Swapping residues in a nanobody against a Mut7-C RNAse domain

The target is a Mut7-C RNAse domain-containing protein from a Deltaproteobacteria bacterium: MARRFIVDSMLGKLAKWLRILGFDARCNRIFSIVQIAEWGREGFIVVTRNRRWGSQWPLVQLTPNDPMEQLRELVRFCGIGREEAAPLERCIQCNGELRQIPKEEARGAVPDFIYQTHALFHQCPGCGKIYWLGSHPGRIKERIRRELGWTF

The starting nanobody, numbered sequentially along its chain: QVQLQESGGGLVQAGGSLRLSCAVSGSISGIYRVGWYRQAPGKQREFVASIRSDGKTYYRDSVKGRFTISRDNAKNTVYLQMNSLKPEDTAVYYCNADPYGGSLFDDGDDYWGQGTQVTVSS

Modelled complex:
Amino acid sequence: MARRFIVDSMLGKLAKWLRILGFDARCNRIFSIVQIAEWGREGFIVVTRNRRWGSQWPLVQLTPNDPMEQLRELVRFCGIGREEAAPLERCIQCNGELRQIPKEEARGAVPDFIYQTHALFHQCPGCGKIYWLGSHPGRIKERIRRELGWTF
Amino acid sequence: QVQLQESGGGLVQAGGSLRLSCAVSGSISGIYRVGWYRQAPGKQREFVASIRSDGKTYYRDSVKGRFTISRDNAKNTVYLQMNSLKPEDTAVYYCNADPYGGSLFDDGDDYWGQGTQVTVSS
């Protein structure tokens, strides 16, 4: 079962990366220890860089400023393995579950180059955003490989 | 670089209307998707509406039938017409531009405006 996160609203880029990896990652402001405990009872891991709340589970207190280093620290602390990652399952923008769609439904809705070079498309039924896996090497893929040892 | 400037927020009574505008620097026709999100105090930012470059629109269920998103490519502007406003629509509304679409693991940027406050009094 995929892990679920409440991410401090100041860590928006980390939340995006968790969603890219397929995790339910919700951005919220953290106001109190009581709120953190309630989220824990709902099955969420609560993630922040703020030191005022302590570091007791379900709170994970991250140190780095860089989102990829934040992700590495979170993955190591929680013991998250590559097999738990499920790219193309979560909308980066709205955190909704994605659905695979027929390629024909992407015609005219993605850049022509992408349509011509990709076979598999997913779509957020809520906001309509269409997703595909990038086919070119990028700094982000290489950094994930370096930092986490994961290949996609 | 894409820069976004929102306008049109304000205070309105329940049942009233507002029209938000998002002026986009550069050509909006080259931007895959423009949308509106909102965030009320103590809540997570949530999707409201989006319009794709092919003109297709999407709406959060709670605003369907009340809000209309549209684009004017000649003015490089996206509009959110908000009718039948309710107190629960009170939030800061943010414009978002996604020029490249949803390629995972690419370094492509999306862009956000500064936000405009909408307050709906009962």

Every structure and binding outcome here comes from prediction, and none has been measured.

What happens with R33K/Y58N? The nanobody's R33, in CDR1, rests against target K129, while Y58, in CDR2, hydrogen-bonds to target Q123 and lies against C127 and G128.

Prediction: Computed binding goes down, so the starting design remains the parent, the best design so far. The mutant has no reliable pose, and neither swap can be blamed alone.

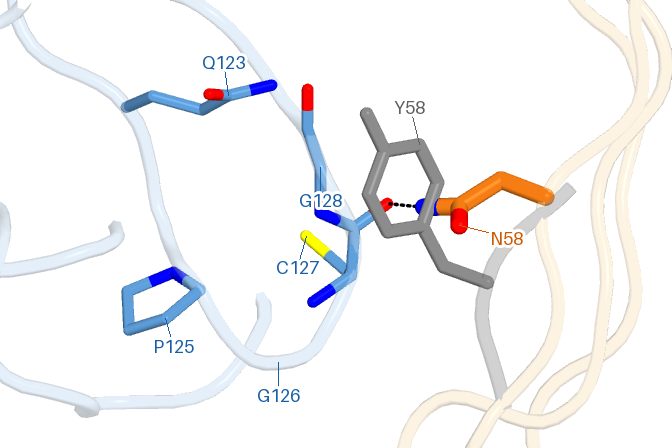
Y58N near target Q123, C127 and G128, with the old side chain gray, the new one orange and target residues blue. Dashes in these pictures mark polar contacts in a single prediction; the text goes by what most predictions agree on, which may be fewer bonds.

What does D98G do to CDR3, where the aspartate forms a salt bridge with target K129?

Prediction: Computed binding holds about level, and the parent stays. G98 makes no lasting contact, but binder D110 trades its hydrogen bond to target Q93 for a salt bridge with K129, which may compensate.

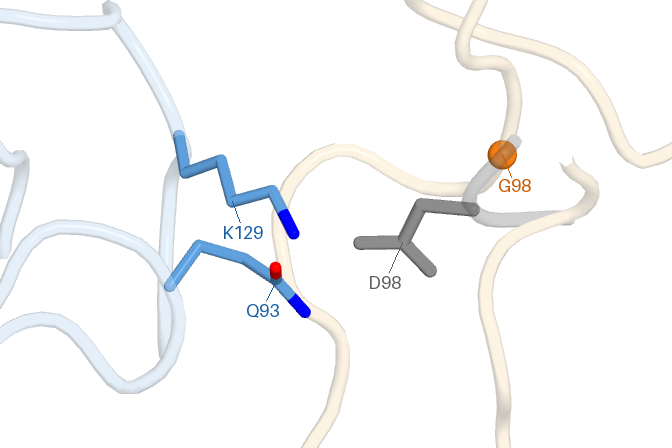
D98G beside target Q93 and K129.

How about D54L, at a CDR2 position that only grazes target G108?

Prediction: The swap sends computed binding down. No dependable pose emerges, so contacts cannot explain why.

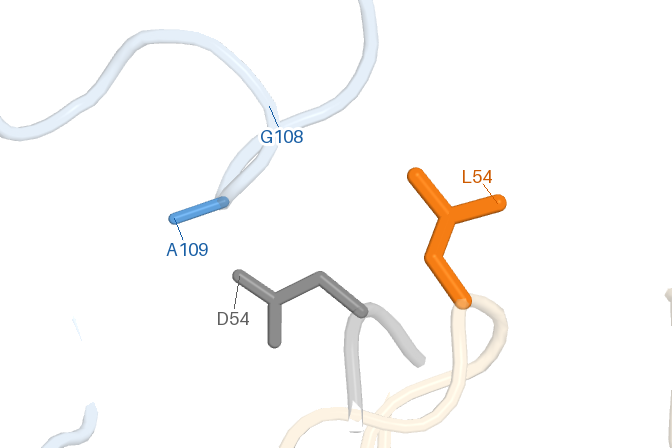
D54L beside target G108 and A109.

Binder S103, in CDR3, leans on target W132 and hydrogen-bonds to it. What follows from S103G?

Prediction: Computed binding goes up, and this mutant becomes the parent. G103 only brushes W132, while binder D110 gains a salt bridge with target K129. Glycine may let the loop settle more comfortably, outweighing the lost hydrogen bond.

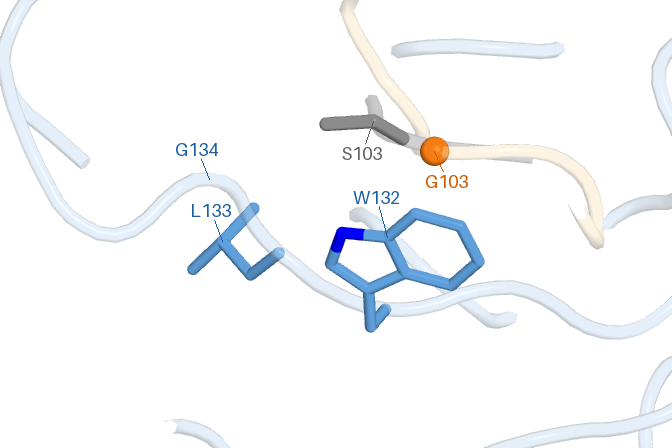
S103G beside target W132, L133 and G134.

What about Y58F, which keeps the binder's ring but removes the hydroxyl that can bond to target Q123?

Prediction: Computed binding goes up sharply, and the swap is carried forward. F58 still lies against target C127 and G128, and binder R52 takes over the bond to Q123. Binder D54 and Y100 also reach target A109 and F113, respectively. The ring seems to be the useful part, with Q123 perhaps better served by arginine.

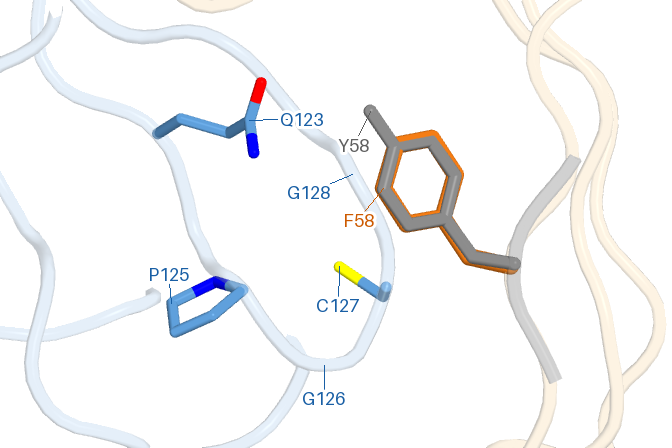
Y58F near target Q123, C127 and G128.

How does Y100G/L104I fare? In CDR3, Y100 touches target F113, while L104 sits among target I20, P87, L88, I92 and Y131 and makes backbone hydrogen bonds with W132 and G134.

Prediction: Up goes computed binding, and both swaps join the parent. G100 hardly meets the target. I104 occupies much the same hydrophobic pocket, adding L133 but losing P87 and the G134 bond, and binder G102 and F105 gain backbone bonds to target W132 and L133. The loop may fit better, though neither swap can be credited alone.

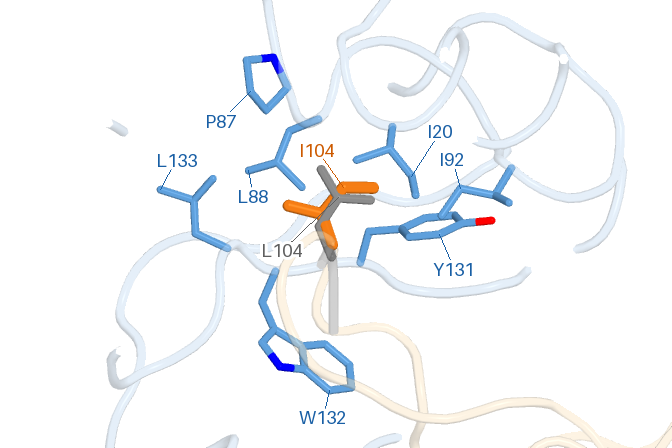
L104I among target I20, P87, L88, I92, Y131 and L133.

Does Y59F matter, at a CDR2 residue in glancing contact with target G126?

Prediction: Computed binding is essentially unchanged, and the parent is kept. F59 skims G126 just as lightly, so the hydroxyl probably contributes little.

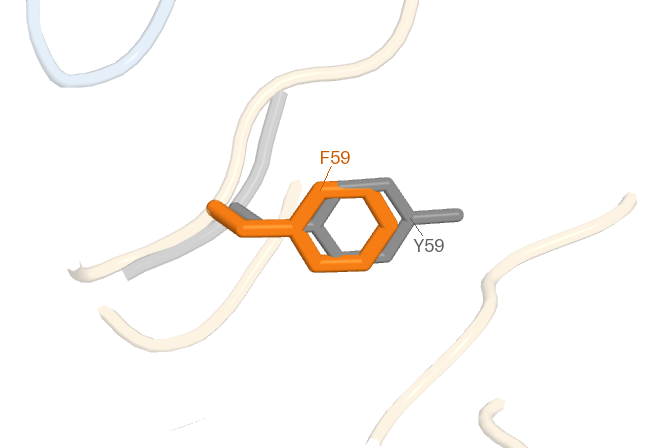
Y59F, with no target residue close enough to draw.

Binder G100 lies at the fringe of target P111 and W132. What if G100E puts an acid there?

Prediction: Computed binding goes down steeply. E100 makes only faint contact with target P111, W132 and H136, which does not explain the drop. One possibility is the cost of a charge without a good partner.

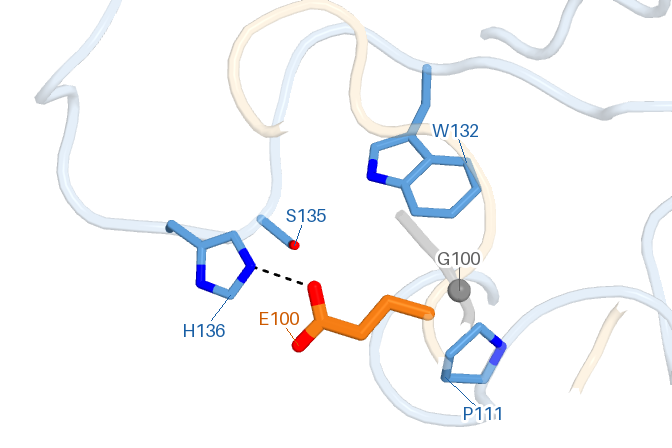
G100E near target P111, W132 and H136.

What comes of S53Y, given that this CDR2 serine hydrogen-bonds to the backbone of target G108?

Prediction: The mutant takes computed binding far down. Y53 keeps that bond, adds one to target V110 and touches A109. However, binder Y32 loses target V110 and P111, and binder R52 loses Q123, so the large ring may be displacing useful neighbours.

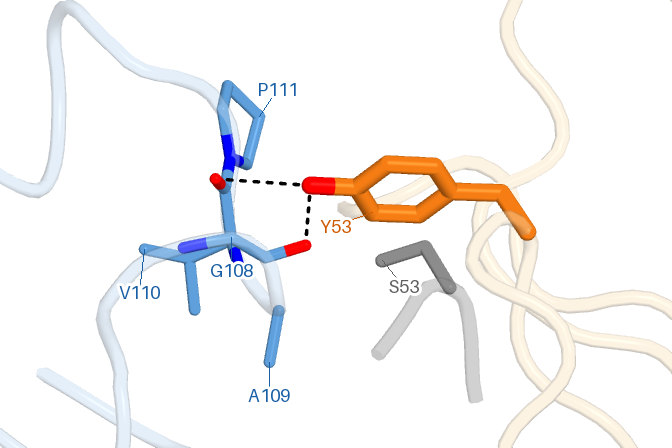
S53Y beside target G108, A109, V110 and P111.

Where does G102S/F105Y lead? Binder G102 shares a backbone hydrogen bond with target W132. Binder F105 nestles among target I20, P87, L133, I140, K141, I144 and F152, with its own backbone bond to L133.

Prediction: Computed binding goes down. S102 adds a backbone bond to target I130 and touches Y131, but Y105 keeps only its packing with L133, I140 and K141. A hydroxyl may sit poorly in so oily a pocket, although the two swaps cannot be separated here.

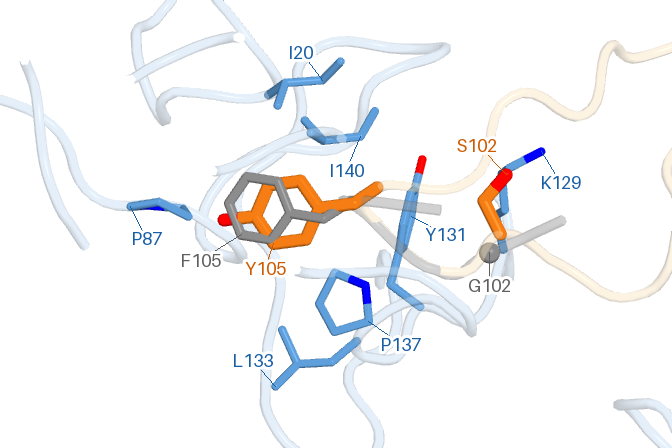
G102S/F105Y near target I20, P87, K129, Y131, L133 and I140.

In CDR1, Y32 covers target A109, V110 and P111. How does Y32L compare?

Prediction: With leucine, computed binding goes down. It touches the same residues, but binder R52 loses target G128 and I130, and binder D54 loses A109. The tyrosine may help seat CDR2.

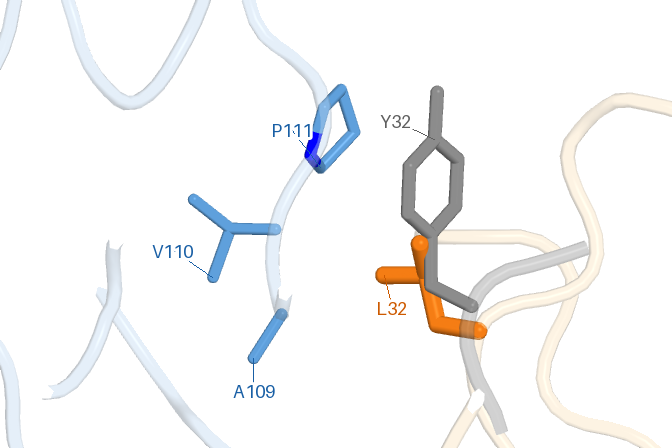
Y32L beside target A109, V110 and P111.

What is the effect of G102N/G103Q? The first of these binder glycines bonds to target W132 through its backbone, and the second only skirts W132 and L133.

Prediction: The pair brings computed binding down. N102 hydrogen-bonds to target K129 and I130, and Q103 to W132, yet binder I104 loses target I20 and binder F105 loses its backbone bond to L133. The new polar contacts may come at the expense of the loop's fit in the pocket.

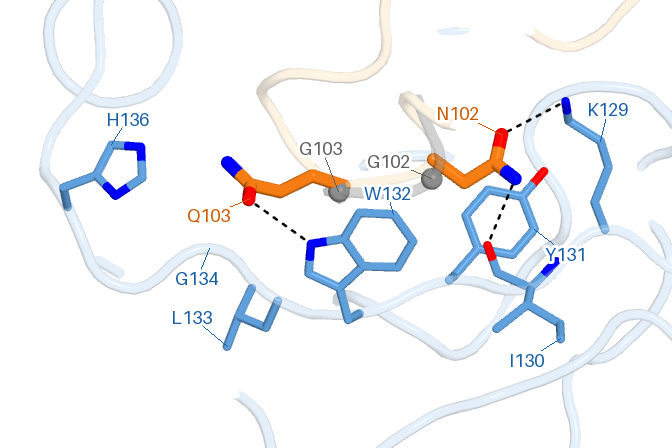
G102N/G103Q along target K129, I130, Y131, W132 and G134.

And G103W, which puts the largest side chain where the binder has only light contact with target W132 and L133?

Prediction: Computed binding goes down, and the pose moves. W103 reaches target L88, I92, L98, Y131, P137 and I140, while binder I104 lets go of I20 and L88. Tryptophan appears to compete with its neighbour for the pocket.

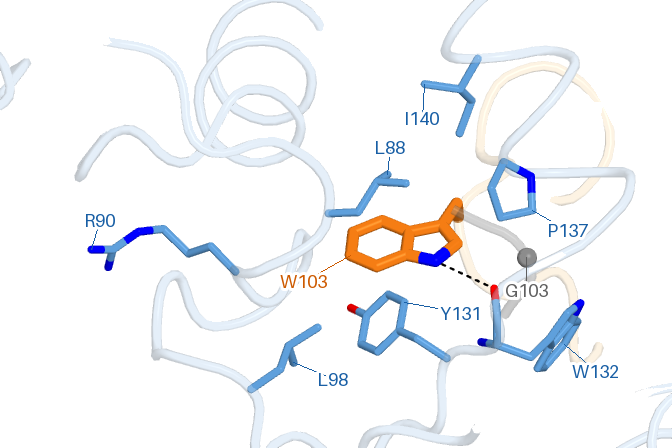
G103W among target L88, L98, Y131, W132, P137 and I140.

What does I104W/D110Q bring? Binder I104 fills the pocket lined by target I20, L88, I92, Y131 and L133, and binder D110 has a hydrogen bond to target Q93 and a salt bridge with K129.

Prediction: Computed binding goes down a long way. W104 picks up target L98 and I140 but loses I20, I92, L133 and the backbone bond to W132. Q110 scarcely reaches its old partners, and binder R52 leaves target Q123, G128 and I130. Extra bulk, lost charge or both could be responsible.

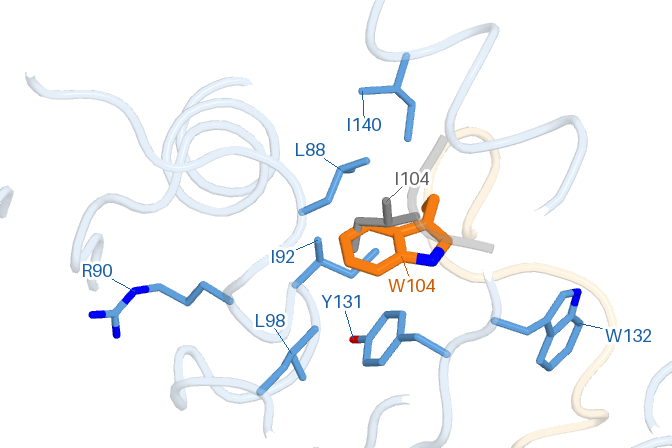
I104W among target L88, I92, L98, Y131, W132 and I140.

How does G100P play out, with rigid proline replacing the binder glycine at the edge of target P111 and W132?

Prediction: Computed binding stays about where it was, and the parent stands. P100 has no persistent contact. The backbone bonds from binder G102 and F105 disappear, as does the D110 salt bridge, which suggests that none of these is indispensable.

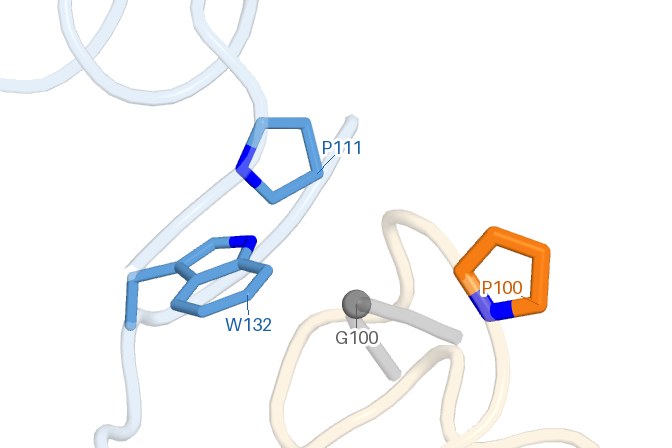
G100P near target P111 and W132.

What if G103L places a mid-sized hydrophobic side chain where the binder's glycine brushes target W132 and L133?

Prediction: Down goes computed binding. L103 rests on target W132 and G134, but binder I104 loses I20 and binder F105 loses its bond to L133. Since serine, tryptophan and leucine all trail glycine here, the loop probably prefers no side chain at this position.

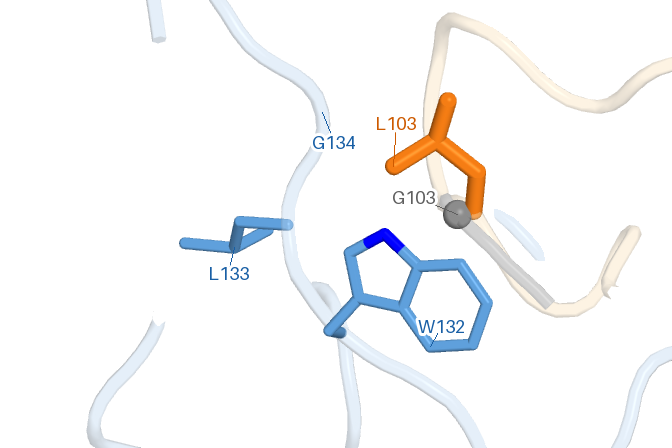
G103L beside target W132, L133 and G134.

Binder D98 forms a salt bridge with target K129, and binder G102 a backbone bond with W132. What results from D98Q/G102A?

Prediction: Computed binding goes down. Q98 still touches K129 but cannot pair charges with it, A102 only grazes W132, and binder F105 loses its backbone bond. An earlier parent tolerated D98G, so suspicion leans toward the alanine, though this mutant does not isolate it.

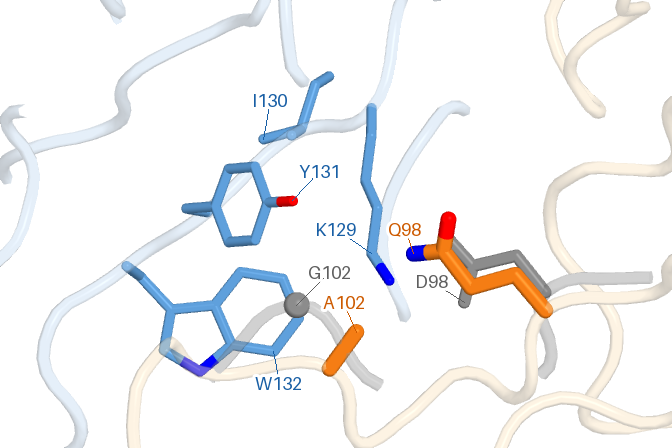
D98Q/G102A near target K129, I130, Y131 and W132.

What does I104W do on its own, replacing the binder isoleucine that sits among target I20, L88, I92, Y131 and L133?

Prediction: The single swap drives computed binding far down. W104 keeps the backbone bond to target W132 and gains P87, but loses I92 and Y131, and binder F105 loses its bond to L133. Tryptophan is likely too bulky for a pocket that accepts leucine and isoleucine.

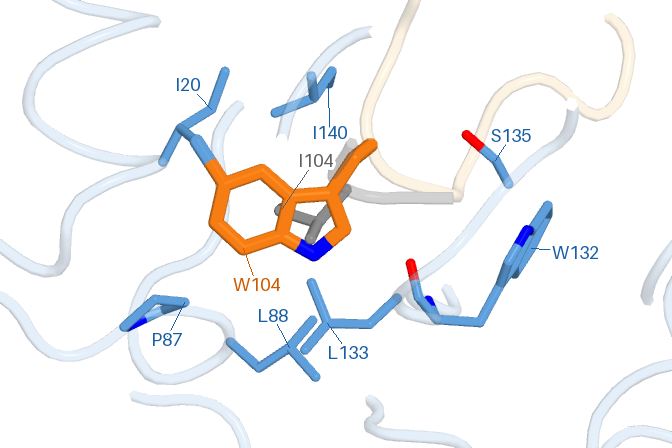
I104W among target I20, P87, L88, W132 and L133.

The best design overall carries Y58F/Y100G/S103G/L104I, with a confidently predicted interface and computed binding far above that of the start. Its sequence is: QVQLQESGGGLVQAGGSLRLSCAVSGSISGIYRVGWYRQAPGKQREFVASIRSDGKTFYRDSVKGRFTISRDNAKNTVYLQMNSLKPEDTAVYYCNADPGGGGIFDDGDDYWGQGTQVTVSS

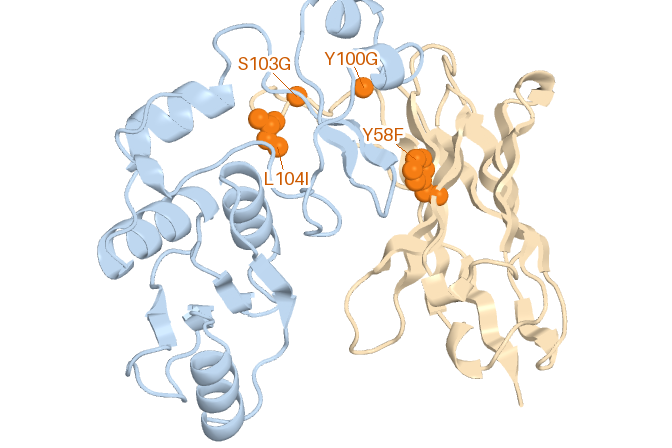
The final complex, with the target pale blue, the binder pale orange and the side chains that differ from the start as orange spheres.

Against this target, the predictions favor a CDR3 that runs along target W132 and L133 and fills the neighbouring hydrophobic pocket with a branched aliphatic residue at binder position 104 and phenylalanine at 105. They favor glycine at 103, and probably at 102, while 100 accepts glycine or proline. Binder D98 and D110 both pair with target K129, though they may partly cover for each other.

Outside that loop, the predictions favor phenylalanine at binder position 58 against target C127 and G128, with binder R52 bonding to target Q123. They also favor keeping the binder's tyrosine at 32, serine at 53 and aspartate at 54, all facing the target stretch from G108 to P111. The choices to avoid are tryptophan at 104, glutamate at 100, tyrosine at 53 and added bulk at 103. Several of these gain contacts while computed binding goes down, so a swap is best judged by what it does to its neighbours as well as by what it touches.